The target is YhcF, a DNA-binding transcriptional regulator of the GntR family from Tissierellia. The site is a mostly helical surface, bordered by loops and a short strand, where hydrophobic side chains mix with glutamates and lysines.

Target sequence: MDFNEDRPIFLQLAEIFIHELVSGQIKKSEKLPSVREIAKTYKVNPNTVARSIDELVGTGLFEVKRGMGTYVIDDEAIIKEKRRSYIKKRIKTTLEEFENLGIDKSEFINLIMENNNGDNSDSR

Starting nanobody: EVQLVESGGGLVQPGGSLRLSCAASGFLFDFFGMSWVRQAPGKGLEWVSYISYDGDETNYADSVKGRFTISRDNSKNTLYLQMNSLRAEDTASYYCARPLQRSGRLDVWGQGTLVTVSS

Predicted complex (target, then binder):
């Protein structure tokens, strides 16, 4: 994993775990790797990992269990709510980018439907 | 490296309007609710308004309800406070602050921006 030098490493590391949670790669009550393991995996200073964990805990999506490590919270409703909000933001940002290209929301939706016309209705 | 930088303060006449901005950097802005807090000269801190992480829930102190509007743009990592129908008692330094999402404790504060309402 290569980090962008223009942004704090601890923040980028925290974003990795947020993305894993949003995508479902890690789930409610799941334990994160230890500070040492994360530091080894991503080749970052353990102090940087600790700052990332503090940020993650600050979001309310992760908690530290004393003597046991850091866990995703045990509240699926909160996780789903924050996941939905994060995805809505990405959609909004994407629509704004296309609006700057002269493509309004209605035309964007039409283009999506045209792209999906080749997909069979039994594909899922 | 977590930073909150307020701007938009100034001198305004009673009945006037002002829009404050708070530029956020160095944290997962999209995952935190945000608050405005103010401090009038010689007084204690007064909570003004809160907005949830996604902007769907807002709350206001009774003293500003109906006159102030909190908003956010998560694509720009920016918090806003639109202040209308300003009164002399709104004179204060205005701070944006980040609450920890489980406890509600405000752990990061900006430097503040001064709003003076006088004729």
């Amino acid at each position: 994993m290569d980090f962008n030098e223009d942004r704090p490493i601890f923040l980028q590391l925290a974003e990795i775990f947020i993305h894993e949670l949003v995508s479902g790669q890690i789930k409610k009550s799941e334990k994160l790797p230890s500070v040492r393991e994360i530091a080894k995996t991503y080749k970052v200073n353990p102090n940087t990992v600790a700052r990332s964990i503090d940020e993650l805990v600050g979001t309310g999506l992760f908690e530290v269990k004393r003597g046991m490590g850091t866990y995703v919270i045990d509240d699926e409703a909160i996780i789903k709510e924050k996941r939905r909000s994060y995805i809505k933001k990405r959609i909004k940002t994407t629509l704004e980018e296309f609006e700057n290209l002269g493509i309004d929301k209605s035309e964007f939706i039409n283009l999506i439907m045209e792209n999906n016309n080749g997909d069979n209705s039994d594909s899922r | 490296e977590v930073q909150l930088v307020e701007s938009g303060g100034g001198l305004v006449q009673p009945g006037g309007s002002l829009r404050l901005s708070c530029a956020a950097s160095g944290f997962l802005f999209d995952f935190f609710g945000m608050s405005w807090v103010r401090q009038a000269p010689g007084k204690g801190l007064e909570w003004v308004s809160y907005i949830s992480y996604d902007g769907d829930e807002t709350n206001y102190a009774d003293s500003v309800k109906g006159r102030f509007t909190i908003s956010r743009d998560n694509s720009k990592n920016t918090l806003y406070l639109q202040m209308n129908s300003l009164r002399a008692e709104d004179t204060a330094s205005y701070y944006c602050a980040r609450p920890l999402q489980r406890s509600g404790r405000l752990d990061v504060w900006g430097q503040g921006t001064l709003v003076t309402v006088s004729s």

Numbering runs sequentially along each chain, without an antibody scheme, and residues are the nanobody's unless marked as the target's. All structures and binding effects here are computed predictions, not experimental findings. Each variant is compared with its parent, the best design so far.

## Variant 1: position 28

Q: Is p.Leu28Phe an upgrade over the starting design?

A: No, it is predicted to be a large downgrade. In CDR1, Leu28 rests against target Leu11, Glu15, Ile18 and Glu55, with a backbone hydrogen bond to the last. Phenylalanine yields no reliable model of the complex, so crowding by its ring is only a guess. Leucine stays.

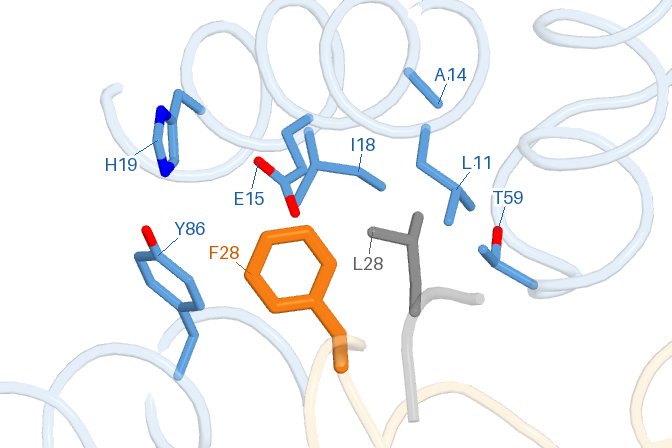
p.Leu28Phe, with the old side chain gray, the new one orange, and target residues including Leu11, Glu15 and Ile18 blue. Dashes in these pictures mark polar contacts in a single prediction; the description keeps to bonds found in a majority of the models.

## Variant 2: position 101

Q: If p.Gln101Ser were adopted, would it be worth keeping?

A: No, predicted binding declines sharply. Gln101 in CDR3 lies against target Thr59 and forms a backbone-to-backbone hydrogen bond with target Gly58. Serine may be too short to support this arrangement, but the variant cannot be placed reliably enough to tell. The parent stands.

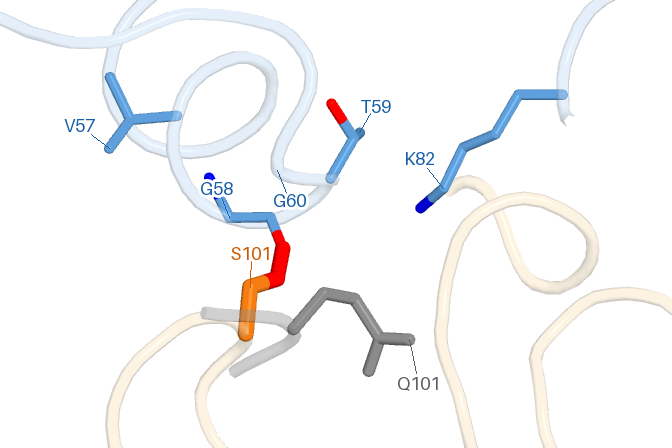
p.Gln101Ser beside target Gly58, Thr59 and Gly60.

## Variant 3: positions 31 and 53

Q: Is binding lost with p.Phe31Leu and p.Tyr53Phe?

A: No, it is predicted to be preserved. In CDR1, the smaller Leu31 keeps contact with target Ile18, Thr59 and Lys82 but loses target Leu61 and Tyr86. In CDR2, Phe53 retains tyrosine's packing without its hydrogen bond. The replacements could be neutral or could cancel, and the pair is not adopted.

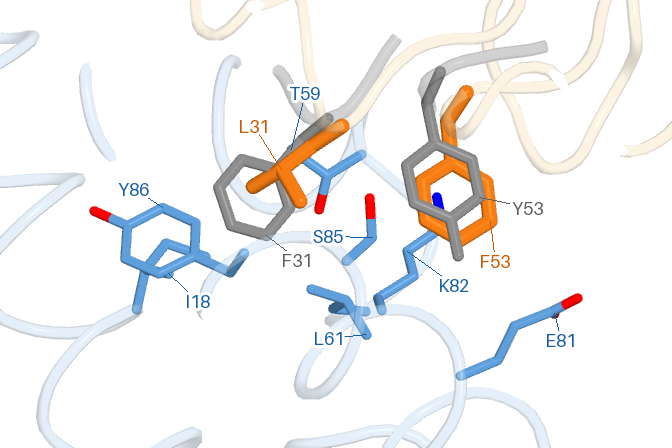
p.Phe31Leu and p.Tyr53Phe with target Ile18, Leu61, Glu81, Lys82 and Tyr86.

## Variant 4: position 53

Q: Does p.Tyr53Phe alone improve complementarity with the target?

A: Yes, modelled binding improves, making this the parent. Both rings lie against target Glu81, Lys82 and Ser85, but only tyrosine hydrogen-bonds to the target Glu81 backbone. Perhaps that bond does not repay the cost of stripping water from the hydroxyl. The result also suggests that Leu31 offsets this gain in variant 3.

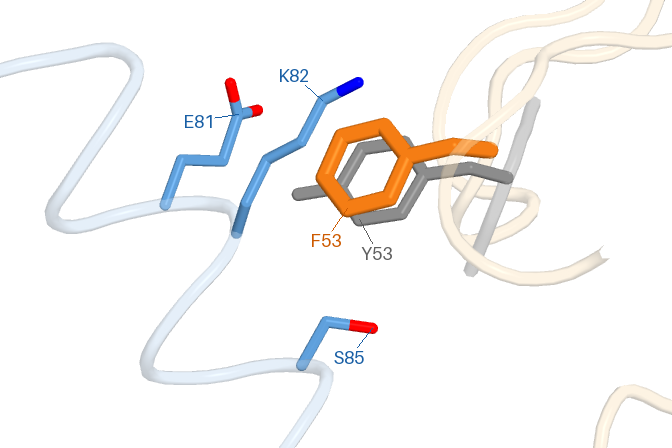
p.Tyr53Phe beside target Glu81, Lys82 and Ser85.

## Variant 5: position 28

Q: Will the target be bound less tightly after p.Leu28Phe in this parent?

A: Yes, less tightly, according to the prediction. The ring keeps leucine's neighbours and adds target Ala14, but the backbone hydrogen bond to target Glu55 disappears, as does Phe32's contact with that glutamate. The extra bulk may displace CDR1, so leucine again stays.

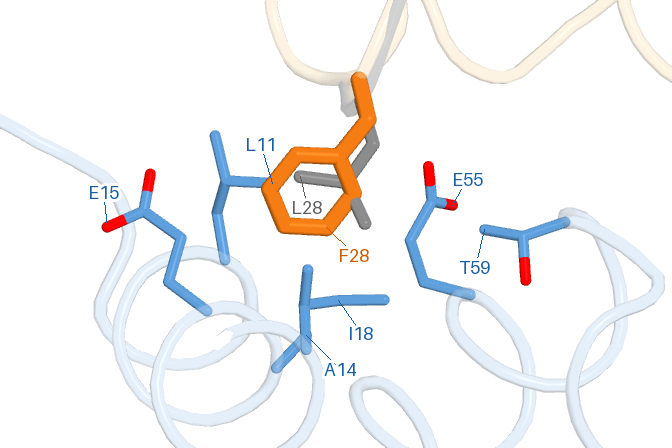
p.Leu28Phe among target Leu11, Ala14, Glu15, Ile18 and Glu55.

## Variant 6: positions 30 and 31

Q: Could p.Asp30Glu with p.Phe31Leu give the nanobody a tighter hold?

A: Yes, a tighter hold is predicted, and both carry forward. Asp30 in CDR1 reaches only target Lys89. The longer Glu30 keeps that salt bridge and adds another to target Arg90, along with packing against target Tyr86 and a backbone hydrogen bond to target Ser85. Leu31 gives up target Leu61.

Elsewhere, framework Ser75 and Asn77 gain hydrogen bonds to target Glu96 and Lys89, respectively, while Leu28 loses target Glu55. Glutamate's reach is a plausible explanation, but this pair cannot settle the credit.

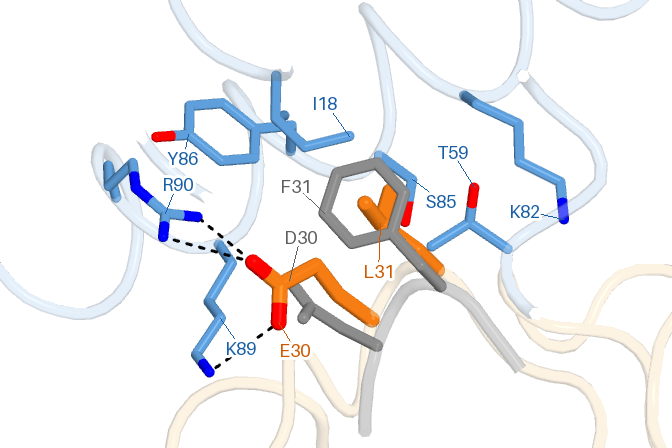
p.Asp30Glu and p.Phe31Leu with target Ile18, Tyr86, Lys89 and Arg90.

## Variant 7: positions 32 and 101

Q: Is p.Phe32Tyr with p.Gln101Ser an upgrade over the parent?

A: No, it is computed to be a sideways move. Tyr32 in CDR1 adds hydrogen bonds to target Glu55 and Thr59, but Arg98 loses its salt bridge to that glutamate. Ser101 only grazes the surface, giving up glutamine's packing and its hydrogen bond to target Lys82. Gains may balance losses, and either tyrosine or the changed parent could explain why serine is now tolerated. Neither replacement is kept.

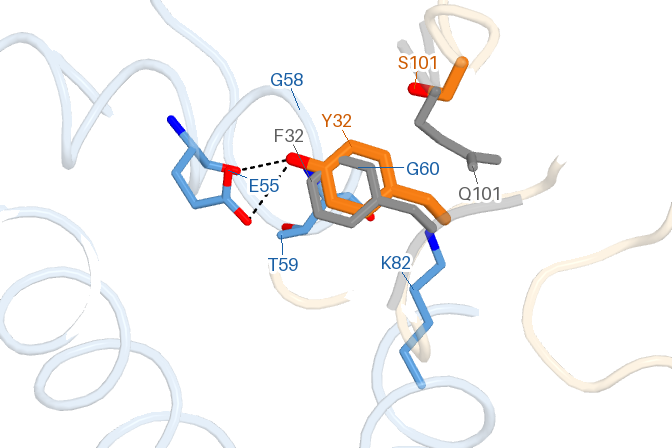
p.Phe32Tyr and p.Gln101Ser near target Glu55, Thr59, Gly60 and Lys82.

## Variant 8: positions 32 and 105

Q: Would p.Phe32Tyr with p.Arg105Leu be worth keeping?

A: Not especially; predicted binding barely changes. Tyr32 again gains hydrogen bonds while Arg98 loses target Glu55, suggesting an exchange of polar partners with little net benefit. Glu30 also loses its bridge to target Arg90. Position 105 in CDR3 makes no lasting contact with either side chain. The parent remains.

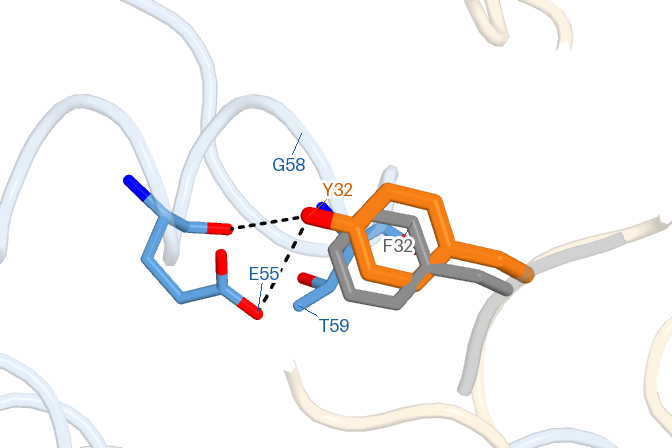
p.Phe32Tyr beside target Glu55, Gly58 and Thr59.

## Variant 9: position 32

Q: Is binding lost with p.Phe32Trp?

A: No, a gain is predicted, and Trp32 joins the parent. Tryptophan keeps contact with target Gly58 and Thr59 but leaves target Glu55. Gln101 shifts its packing from target Gly60 to Gly58 and loses its hydrogen bond to target Lys82. The broad indole may cover the exposed backbone around glycine better, though the contacts alone do not explain the gain.

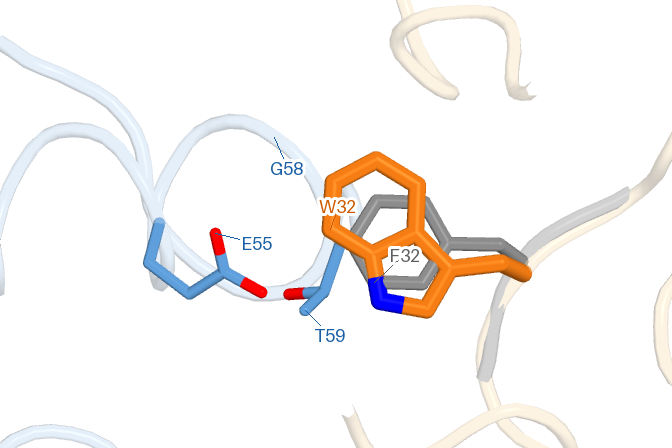
p.Phe32Trp beside target Glu55, Gly58 and Thr59.

## Variant 10: position 27

Q: Does p.Phe27Tyr improve complementarity at the interface?

A: No, modelled binding worsens, so phenylalanine stays. Phe27 in CDR1 only brushes target Glu55, and tyrosine adds an equally faint touch on target Leu11. Gln101 slips back from target Gly58 to Gly60. These small changes offer no clear cause.

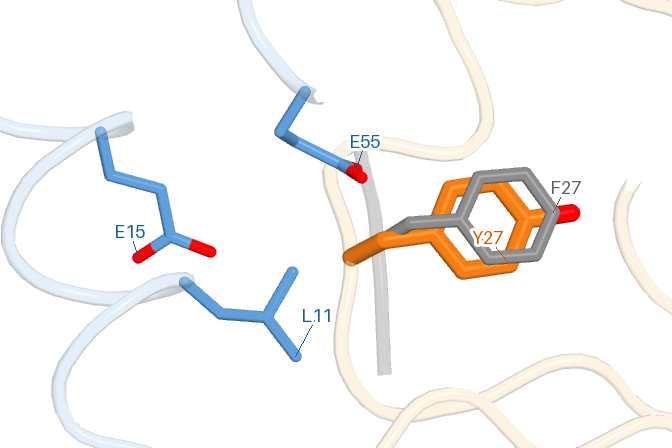
p.Phe27Tyr near target Leu11, Glu15 and Glu55.

## Variant 11: position 102

Q: Will the target be bound less tightly after p.Arg102Val?

A: Yes, far less tightly in the prediction. Arg102 in CDR3 lies over target Gly60 and forms a salt bridge with target Glu63 on the strand. Short, uncharged valine does neither. Gln101 also loses its backbone bond to target Gly58, and Trp32 loses target Thr59, suggesting that arginine steadies this whole region. It is retained.

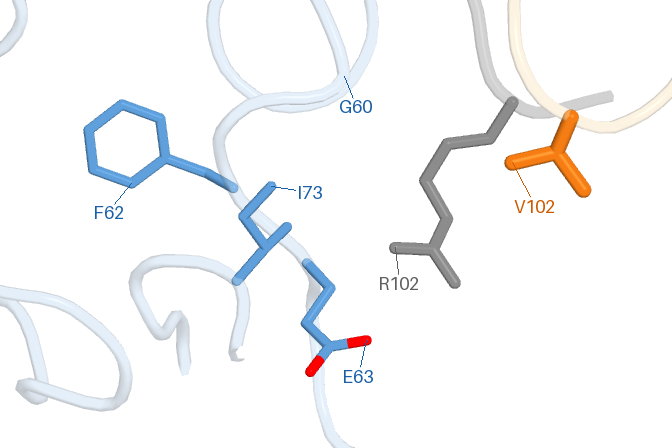
p.Arg102Val near target Gly60, Phe62, Glu63 and Ile73.

## Variant 12: positions 99 and 102

Q: Could p.Pro99Phe with p.Arg102Tyr give a tighter hold?

A: No, a looser hold is expected, and the pair is dropped. Tyr102 still covers target Gly60 but cannot form the salt bridge, and Gln101 loses target Gly58 and Thr59. Position 99 in CDR3 has no stable target contact before or after, although removing proline could reshape the loop. The two effects cannot be separated here.

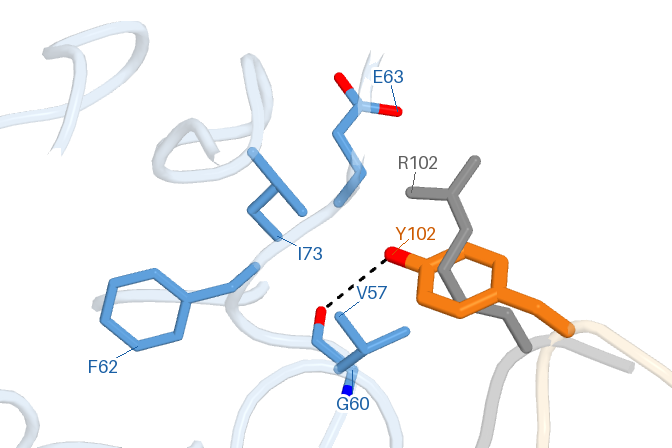
p.Arg102Tyr near target Val57, Gly60 and Glu63.

## Variant 13: position 102

Q: Is p.Arg102Tyr alone an upgrade over the parent?

A: No, it is a predicted downgrade. Tyrosine hydrogen-bonds to the target Gly60 backbone, but the bridge to target Glu63 and Gln101's backbone bond are lost even with Pro99 present. Keeping some contact may explain why tyrosine costs less than valine. Arginine stays.

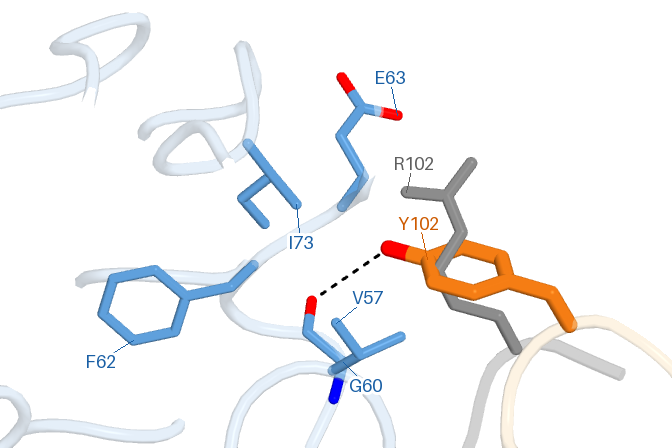
p.Arg102Tyr with target Gly60, Phe62 and Glu63.

## Variant 14: position 105

Q: If p.Arg105Leu were adopted alone, would it be worth keeping?

A: Not especially; computed binding is about the same. Neither side chain engages the target consistently, which probably explains why this arginine's charge is dispensable. The parent is unchanged.

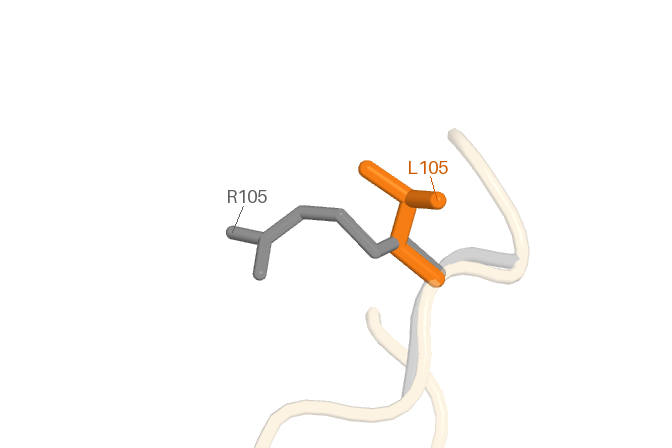
p.Arg105Leu, with no target residue close enough to draw.

## Variant 15: position 30

Q: Is binding lost with p.Glu30Asp?

A: Yes, predicted binding declines steeply, so glutamate stays. Aspartate keeps the bridge to target Lys89 but loses target Ser85, Tyr86 and Arg90. Framework Ser75 and Lys76 also release target Glu96. Because the charge is identical, length appears decisive, which supports Glu30 as the source of the gain in variant 6.

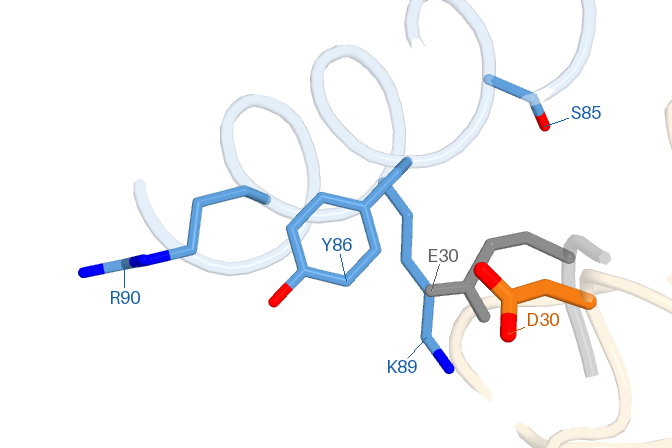
p.Glu30Asp beside target Ser85, Tyr86, Lys89 and Arg90.

## What the target wants

The best design is variant 9, which carries p.Asp30Glu, p.Phe31Leu, p.Phe32Trp and p.Tyr53Phe. It is predicted to bind far better than the start, with a confidently modelled interface.

Final sequence: EVQLVESGGGLVQPGGSLRLSCAASGFLFELWGMSWVRQAPGKGLEWVSYISFDGDETNYADSVKGRFTISRDNSKNTLYLQMNSLRAEDTASYYCARPLQRSGRLDVWGQGTLVTVSS

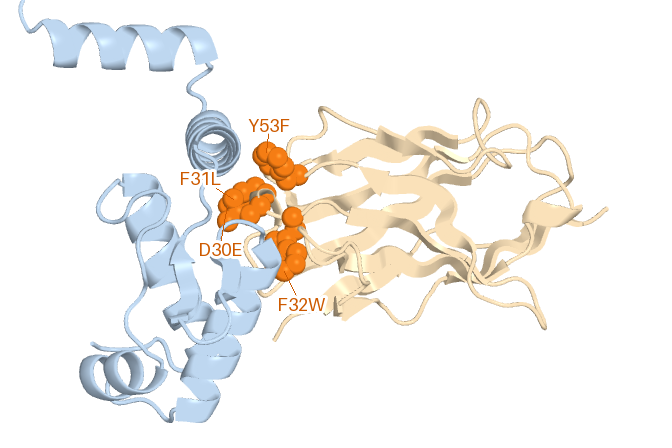
The final complex, with the target pale blue, the nanobody pale orange, and side chains that differ from the start as orange spheres.

The predictions favor long, charged side chains at two anchors: Glu30 for target Lys89 and Arg90, and Arg102 for target Glu63. Arg98 pairs with target Glu55, while framework Asp73, Ser75, Lys76 and Asn77 engage target Lys89, Lys92 and Glu96, though none of these supporting positions is tested directly.

For packing, they favor Leu28 near target Ile18, tryptophan at 32 alongside Gln101 over target Gly58 and Thr59, and phenylalanine at 53 against target Glu81, Lys82 and Ser85. Leucine is accommodated at 31, without evidence of a benefit of its own.

They argue against shortening Glu30, exchanging Arg102 for valine or tyrosine, placing phenylalanine at 28 or tyrosine at 27, and trimming Gln101 to serine on its own. Across these variants, reach and fit appear to matter more to predicted binding than extra hydrogen bonds from a tyrosine hydroxyl.